# Substitutions at the interface of a minibinder and a bacterial HIT domain protein

The binder covered a surface of a bacterial HIT domain-containing protein formed largely by loops. This surface combined nonpolar side chains, exposed backbone groups and acidic residues with a pair of histidines on nearby strands. The binder was a 68-residue miniprotein with three helices and a short C-terminal tail.

Target sequence: MPDVLDVNDPCLGCAIVRGETRPVGGVIARAPGLVLHGVAGPSPVPGWVVISSARHVRAWYDLEPDAASELGPFAARVMRAQREVLGAEHAYAFAIGDVLRHFHLHLVPRYSQTPQRLWGRAAFDAPASDHLPAQELEAAAQALAAALAG

Starting binder sequence: KETKEEIIERFEKRAKEIRKDNKLSSREKMKELLRLIKEFEKQAKESGVFSPEEIKEVKAMLLQFLFS

All structures were computer models, and effects on binding were predicted from their interfaces, not measured. Each candidate was compared with the parent sequence, the best design up to that point. Substitutions below are in the binder, and the residues they contact belong to the target.

## Contacts along the three helices

The first candidate carried Leu34→Arg + Ala60→Gly. Leu34, in helix 2, had grazed Pro10, and Ala60, in helix 3, lay at the edge of the Ala40–Pro42 loop. In essence, the pair left predicted binding as it was, and the parent sequence was retained. Arg34 hydrogen-bonded to the backbones of Val7, Asp9 and Pro10, while binder Gln64 lost its bond to Gly41. Gains and losses may have offset each other.

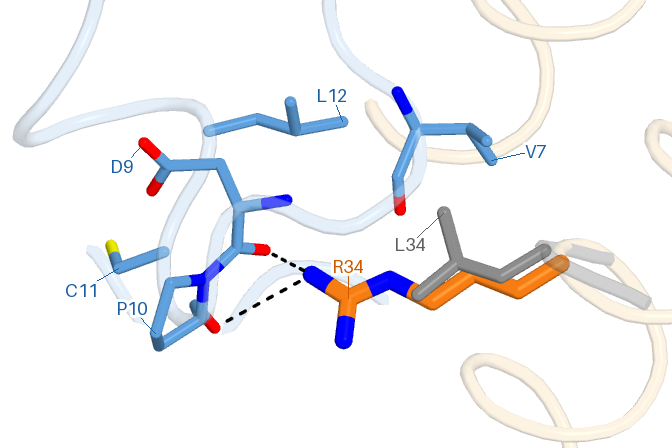
Leu34→Arg beside target Val7, Asp9 and Pro10, with the old side chain in gray, the new one in orange and target residues in blue. These views use one predicted model apiece and draw its polar contacts as dashes; some don't hold up in repeat predictions, and the text doesn't count them.

Lys16→Phe + Gln64→Thr changed opposite ends of the binder. Lys16, in helix 1, had hydrogen-bonded to the Asp125 backbone; Gln64, in helix 3, had packed against Val39 and bonded to the backbones of Ala40 and Gly41. Relative to the parent sequence, the pair was predicted to disfavor complex formation. No reliable binding arrangement emerged, so lost hydrogen bonds were only a possible explanation.

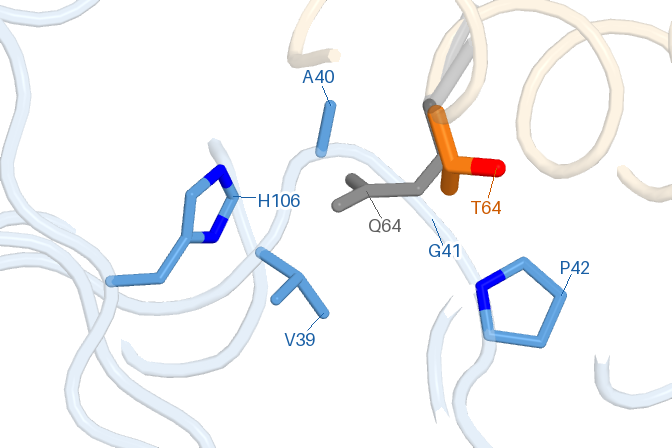
Gln64→Thr beside the target's Val39–Pro42 segment.

Lys16→Ile then tested that lysine, with its bond to Asp125, alone. This substitution weakened predicted binding, again without a dependable model of the complex. Like phenylalanine, isoleucine has no charge or side-chain hydrogen-bond donor, which may make it a poor neighbor for an aspartate.

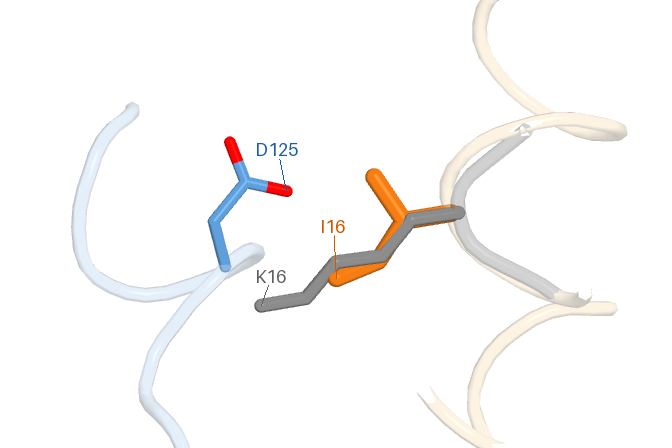
Lys16→Ile beside target Asp125.

Leu33→Met + Ser68→Met replaced a helix 2 residue packed against Val99 and the terminal residue, whose backbone bonded to those of Asp98 and Val99. Their net effect was to reduce predicted binding. The binder's placement was uncertain, and neither methionine could be singled out.

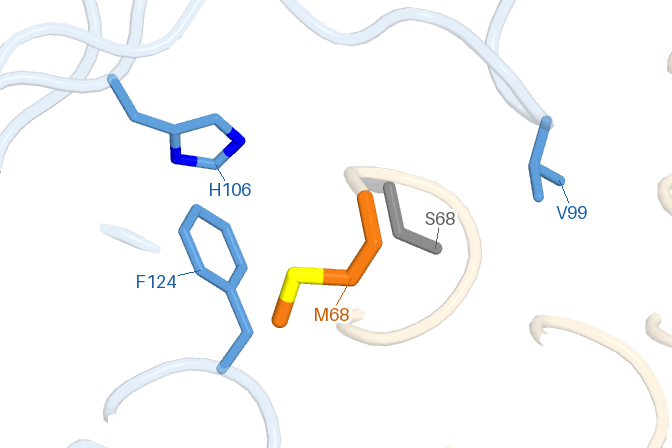
Ser68→Met near target Val99, His106 and Phe124.

Arg27→Leu + Lys29→Phe altered helix 2, where Arg27 had formed a salt bridge with Asp9 and Lys29 had rested against Val99. Compared with the parent sequence, the pair appeared to disfavor the modelled complex strongly. No trustworthy arrangement was found, although removing two positive charges near target Asp9 and Asp98 was a plausible cause.

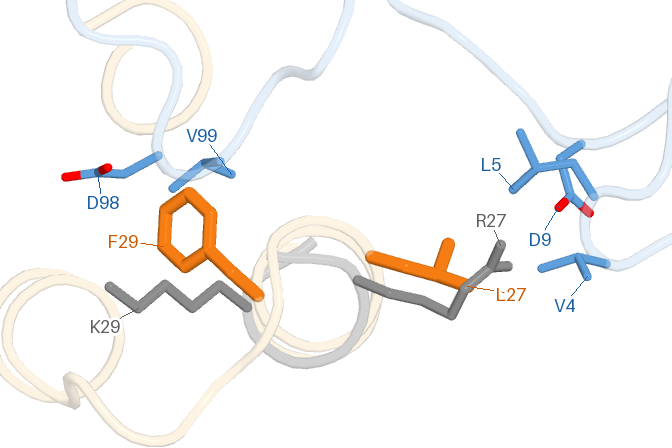
Arg27→Leu + Lys29→Phe, laid onto the earlier design's pose, near target Asp9, Asp98 and Val99.

Lys20→Arg + Phe65→Met involved two marginal contacts, from helix 1 to Asp125 and from helix 3 to Val99. These substitutions left predicted binding about the same and were not kept. Arg20 formed a salt bridge with Asp125, but binder Arg19 lost its bond to the Phe124 backbone, and Met65 had no consistent partner.

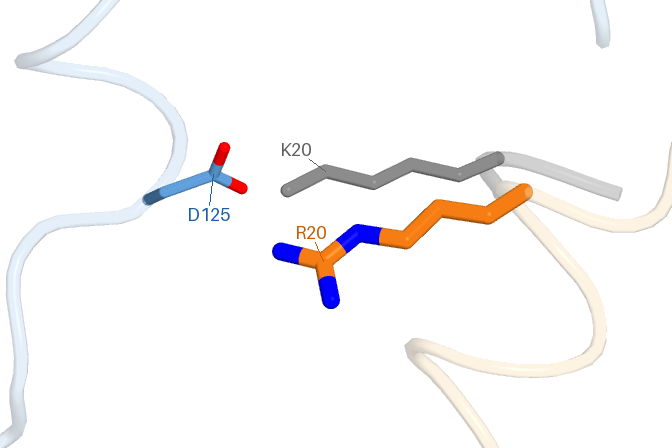
Lys20→Arg beside target Asp125.

## The binder's C-terminal end

Leu66→Asn changed the end of helix 3, where leucine had packed against Leu12 and shared a backbone hydrogen bond with Leu100. Its effect was to lower predicted binding. The binder shifted, Asn66 bonded to the Pro42 backbone, and helix 1 lost its bonds to Phe124 and Asp125. The polar side chain probably suited the nonpolar site less well.

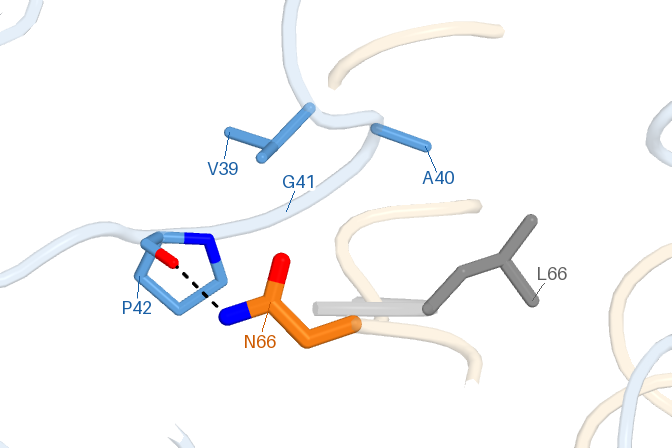
Leu66→Asn near target Val39–Pro42, with the old binder laid onto the new pose.

Phe67→Leu + Ser68→Val remodelled the tail. Phe67 had packed against Leu12, Ile16, His37, Ala40, Leu100 and His104, with a backbone bond to His106; Ser68 had bonded through its backbone to Asp98 and Val99. The pair was predicted to favor complex formation, and this candidate became the parent sequence.

Leu67 kept the His106 bond and packed against Leu12, Val39, His104 and His106. Val68 made backbone bonds with Val99 and Leu100 and packed against Val99 and Phe124. A better nonpolar fit may have outweighed the contacts lost by binder Lys16 and Leu66, though neither substitution was tested alone.

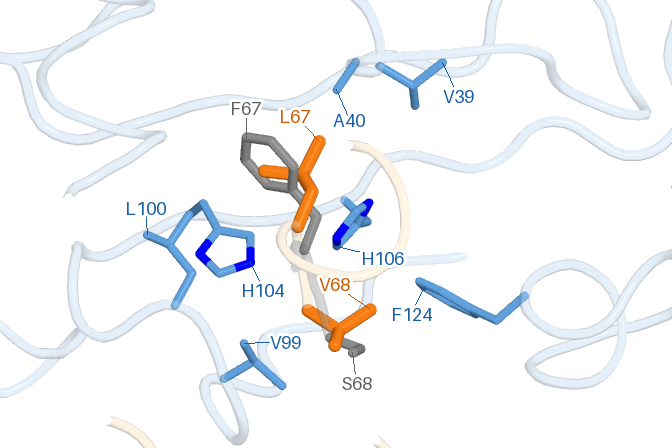
Phe67→Leu + Ser68→Val among target Val39, Val99, Leu100, His104, His106 and Phe124.

## The target loop around Val99

In Ser26→His + Lys59→Ile, the helix 2 serine had bonded to the Asp98 backbone and packed against Val99 and Arg101, whereas Lys59, in helix 3, had no regular partner. The two substitutions weakened predicted binding. His26 retained the packing but not the hydrogen bond, and Ile59 only brushed Met1. A small hydroxyl may have fitted this loop better than a ring.

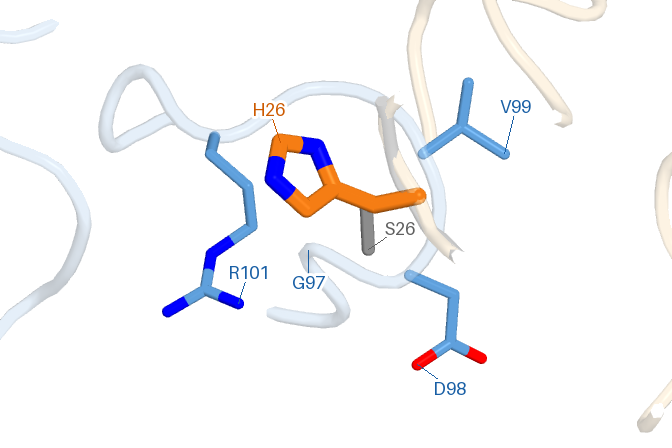
Ser26→His beside target Asp98, Val99 and Arg101.

Met30→Thr shortened a helix 2 side chain that had packed against Val99 and Leu100. The substitution boosted predicted binding and was carried forward. Thr30 hydrogen-bonded to the Val99 backbone, and binder Leu63 gained packing against Leu12 and Ala40. The smaller residue probably satisfied an exposed backbone group while letting the binder settle differently.

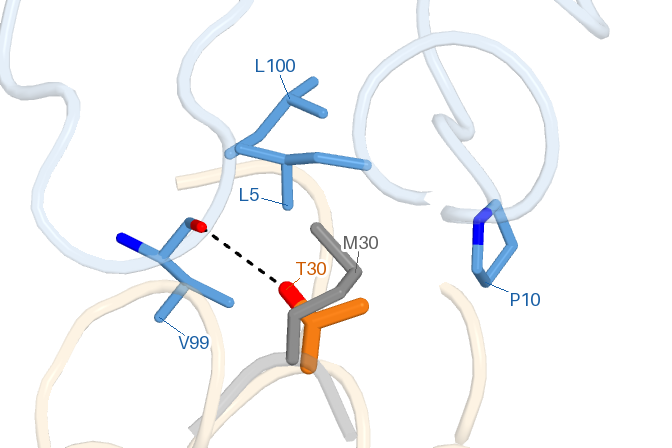
Met30→Thr beside target Val99 and Leu100.

## The patch around target Leu12

Lys20→Arg + Leu66→Glu was tested next. Lys20 by now formed a salt bridge with Asp125, and Leu66 only skimmed Leu12, Val99 and Leu100. Against the parent sequence, the pair was predicted to disfavor complex formation strongly, and the binder could not be placed with confidence. Because Arg20 had appeared in an earlier neutral candidate, the negative charge beside nonpolar residues was the likelier cause.

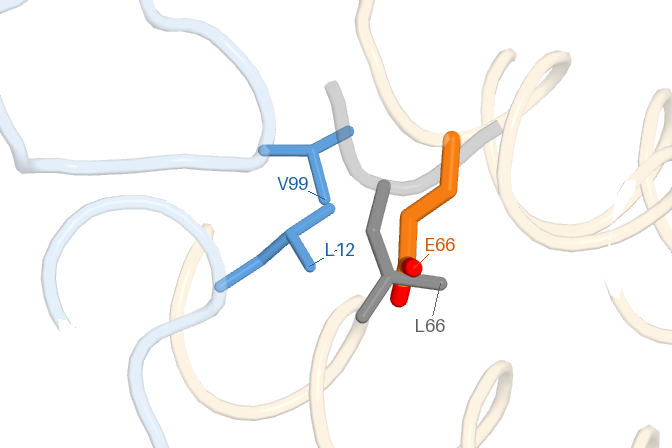
Leu66→Glu, laid onto the earlier design's pose, near target Leu12 and Val99.

Ala60→Met + Leu66→Tyr enlarged two lightly engaged helix 3 residues, facing Ala40–Pro42 and the Leu12 patch respectively. Together they greatly weakened predicted binding. Met60 reached Thr21, while Tyr66 packed against Leu12, Val99 and Leu100 and bonded to the backbones of Pro10 and Leu12. However, binder Thr30 lost its Val99 bond and Leu63 its Ala40 contact, suggesting that the added bulk disturbed the surrounding fit.

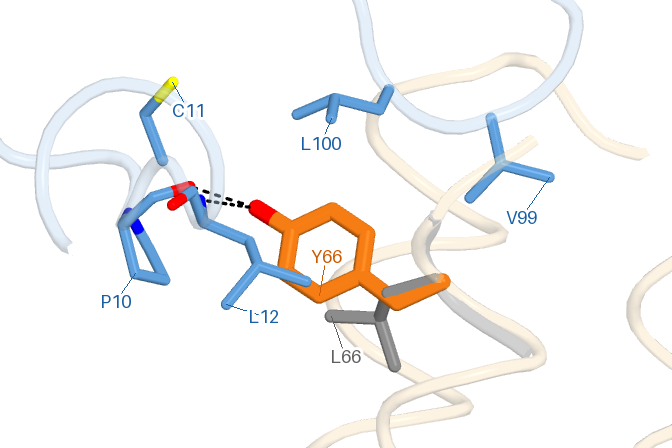
Leu66→Tyr among target Pro10, Leu12, Val99 and Leu100.

Leu67→Tyr placed an aromatic ring where leucine had packed against Leu12, Val39, His104 and His106. The result was a large fall in predicted binding. Tyr67 kept the backbone bond to His106 but packed against Leu12, Ile16, Ala40 and Leu100, much as phenylalanine had. Packing against Val39 and both histidines was lost, and the hydroxyl gained no evident partner, so the site probably suited a compact aliphatic residue better.

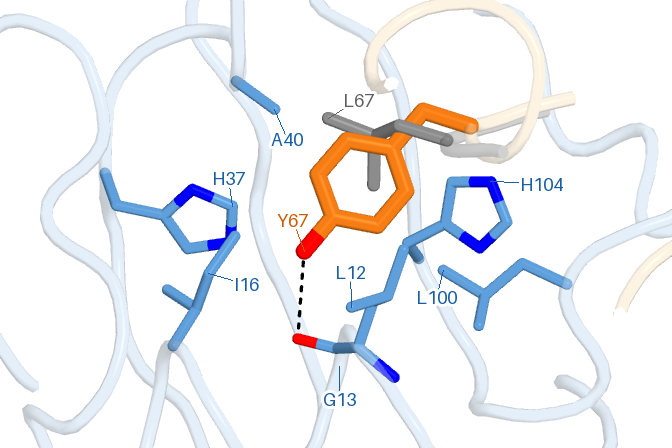
Leu67→Tyr among target Leu12, Ile16, Ala40, Leu100 and His104.

## The target's backbone and acidic sites

Lys29→Arg + Ala60→Leu replaced a lysine lying against Val99 and the alanine bordering Ala40–Pro42. Relative to the parent sequence, the pair seemed to disfavor the modelled complex. Arg29 kept the packing and added a bond to the Asp98 backbone, while Leu60 remained peripheral. The contacts did not explain the decline.

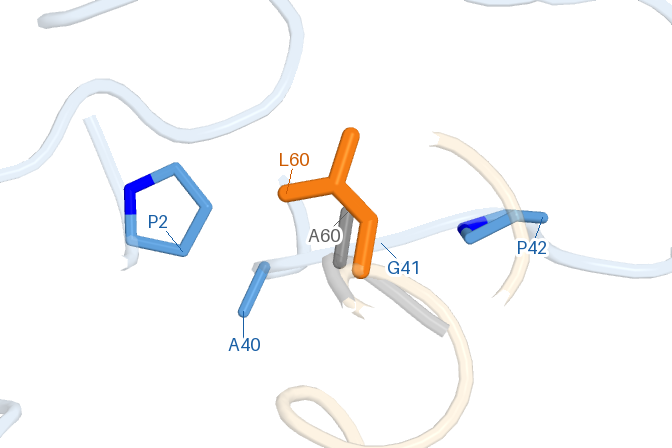
Ala60→Leu near target Ala40, Gly41 and Pro42.

Arg19→Phe exchanged a helix 1 residue that had formed a salt bridge with Asp125 and bonded to the Phe124 backbone. This substitution sharply weakened predicted binding. Phe19 packed against Val99 instead, while binder Thr30, Gln64 and Leu67 lost contacts with Val99, Val39 and His106, respectively. The arginine's charge pairing had probably helped position the whole binder.

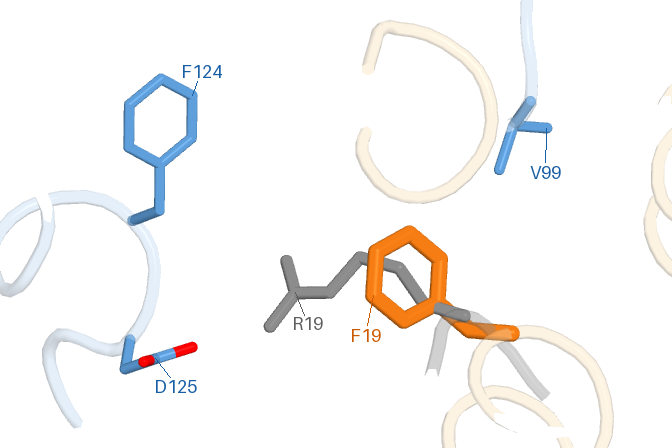
Arg19→Phe near target Val99, Phe124 and Asp125.

Glu57→Thr + Gln64→Asn shortened two helix 3 residues. Glu57 had only grazed Pro42, while Gln64 had packed against Val39 and bonded to the backbones of Ala40 and Gly41. The pair raised predicted binding and was retained. Thr57 packed against Pro42, and Asn64 bonded to the backbones of Ala40, Gly41 and Pro42. Binder Glu12, Lys16 and Met61 gained packing against Pro127, Asp125 and His131, respectively, although Leu63 lost its contacts. The shorter side chains may have matched the loop better, but their contributions were not separated.

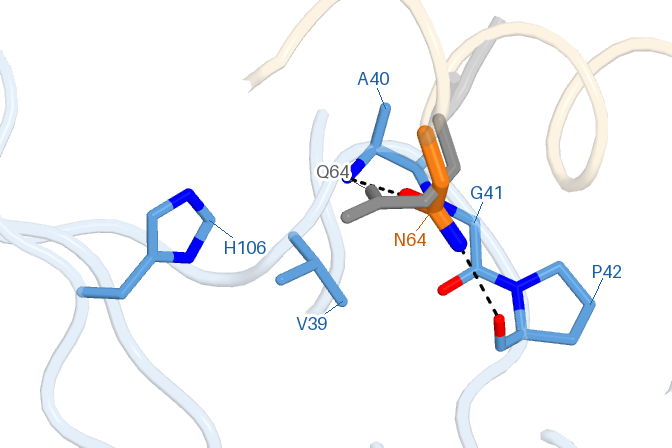
Gln64→Asn beside the target's Val39–Pro42 segment.

## The complete interface

The best design combined Met30→Thr + Glu57→Thr + Gln64→Asn + Phe67→Leu + Ser68→Val. Its predicted binding was far better than that of the starting design, and its interface was modelled with confidence.

Final binder sequence: KETKEEIIERFEKRAKEIRKDNKLSSREKTKELLRLIKEFEKQAKESGVFSPEEIKTVKAMLLNFLLV

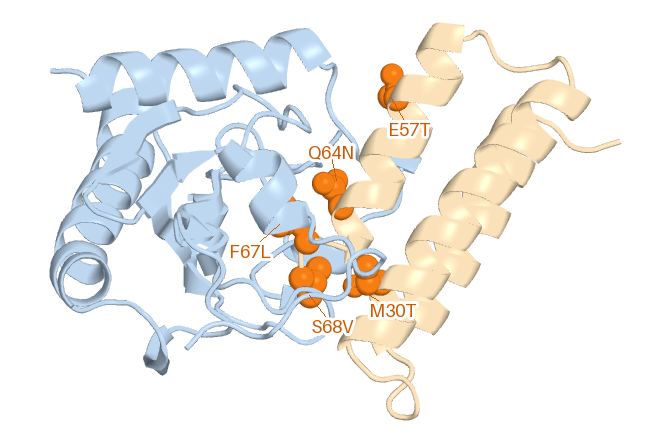
The final complex, with the target in pale blue, the binder in pale orange and side chains that differ from the start as orange spheres.

The predictions favored a compact, nonpolar tail, with binder Leu67 against target Val39, His104 and His106, and Val68 against Ile96 and Phe124. They also favored short polar side chains facing exposed backbone: binder Ser26 and Thr30 at target Asp98 and Val99, and Asn64 at Ala40–Pro42, supported by Thr57 and Met61 packing against Pro42. Basic residues suited the acidic sites, with binder Lys16, Arg19 and Lys20 at target Asp125, and Arg27 at Asp9.

The predictions argued against nonpolar replacements at binder positions 16 and 19, tyrosine at 67, and polar, charged or aromatic replacements for Leu66. Nonpolar residues at 27 and 29 and larger ones at 60 also fared poorly, though only in paired substitutions. Overall, the models favored close fit and preserved polar contacts over larger side chains that reached more of the target.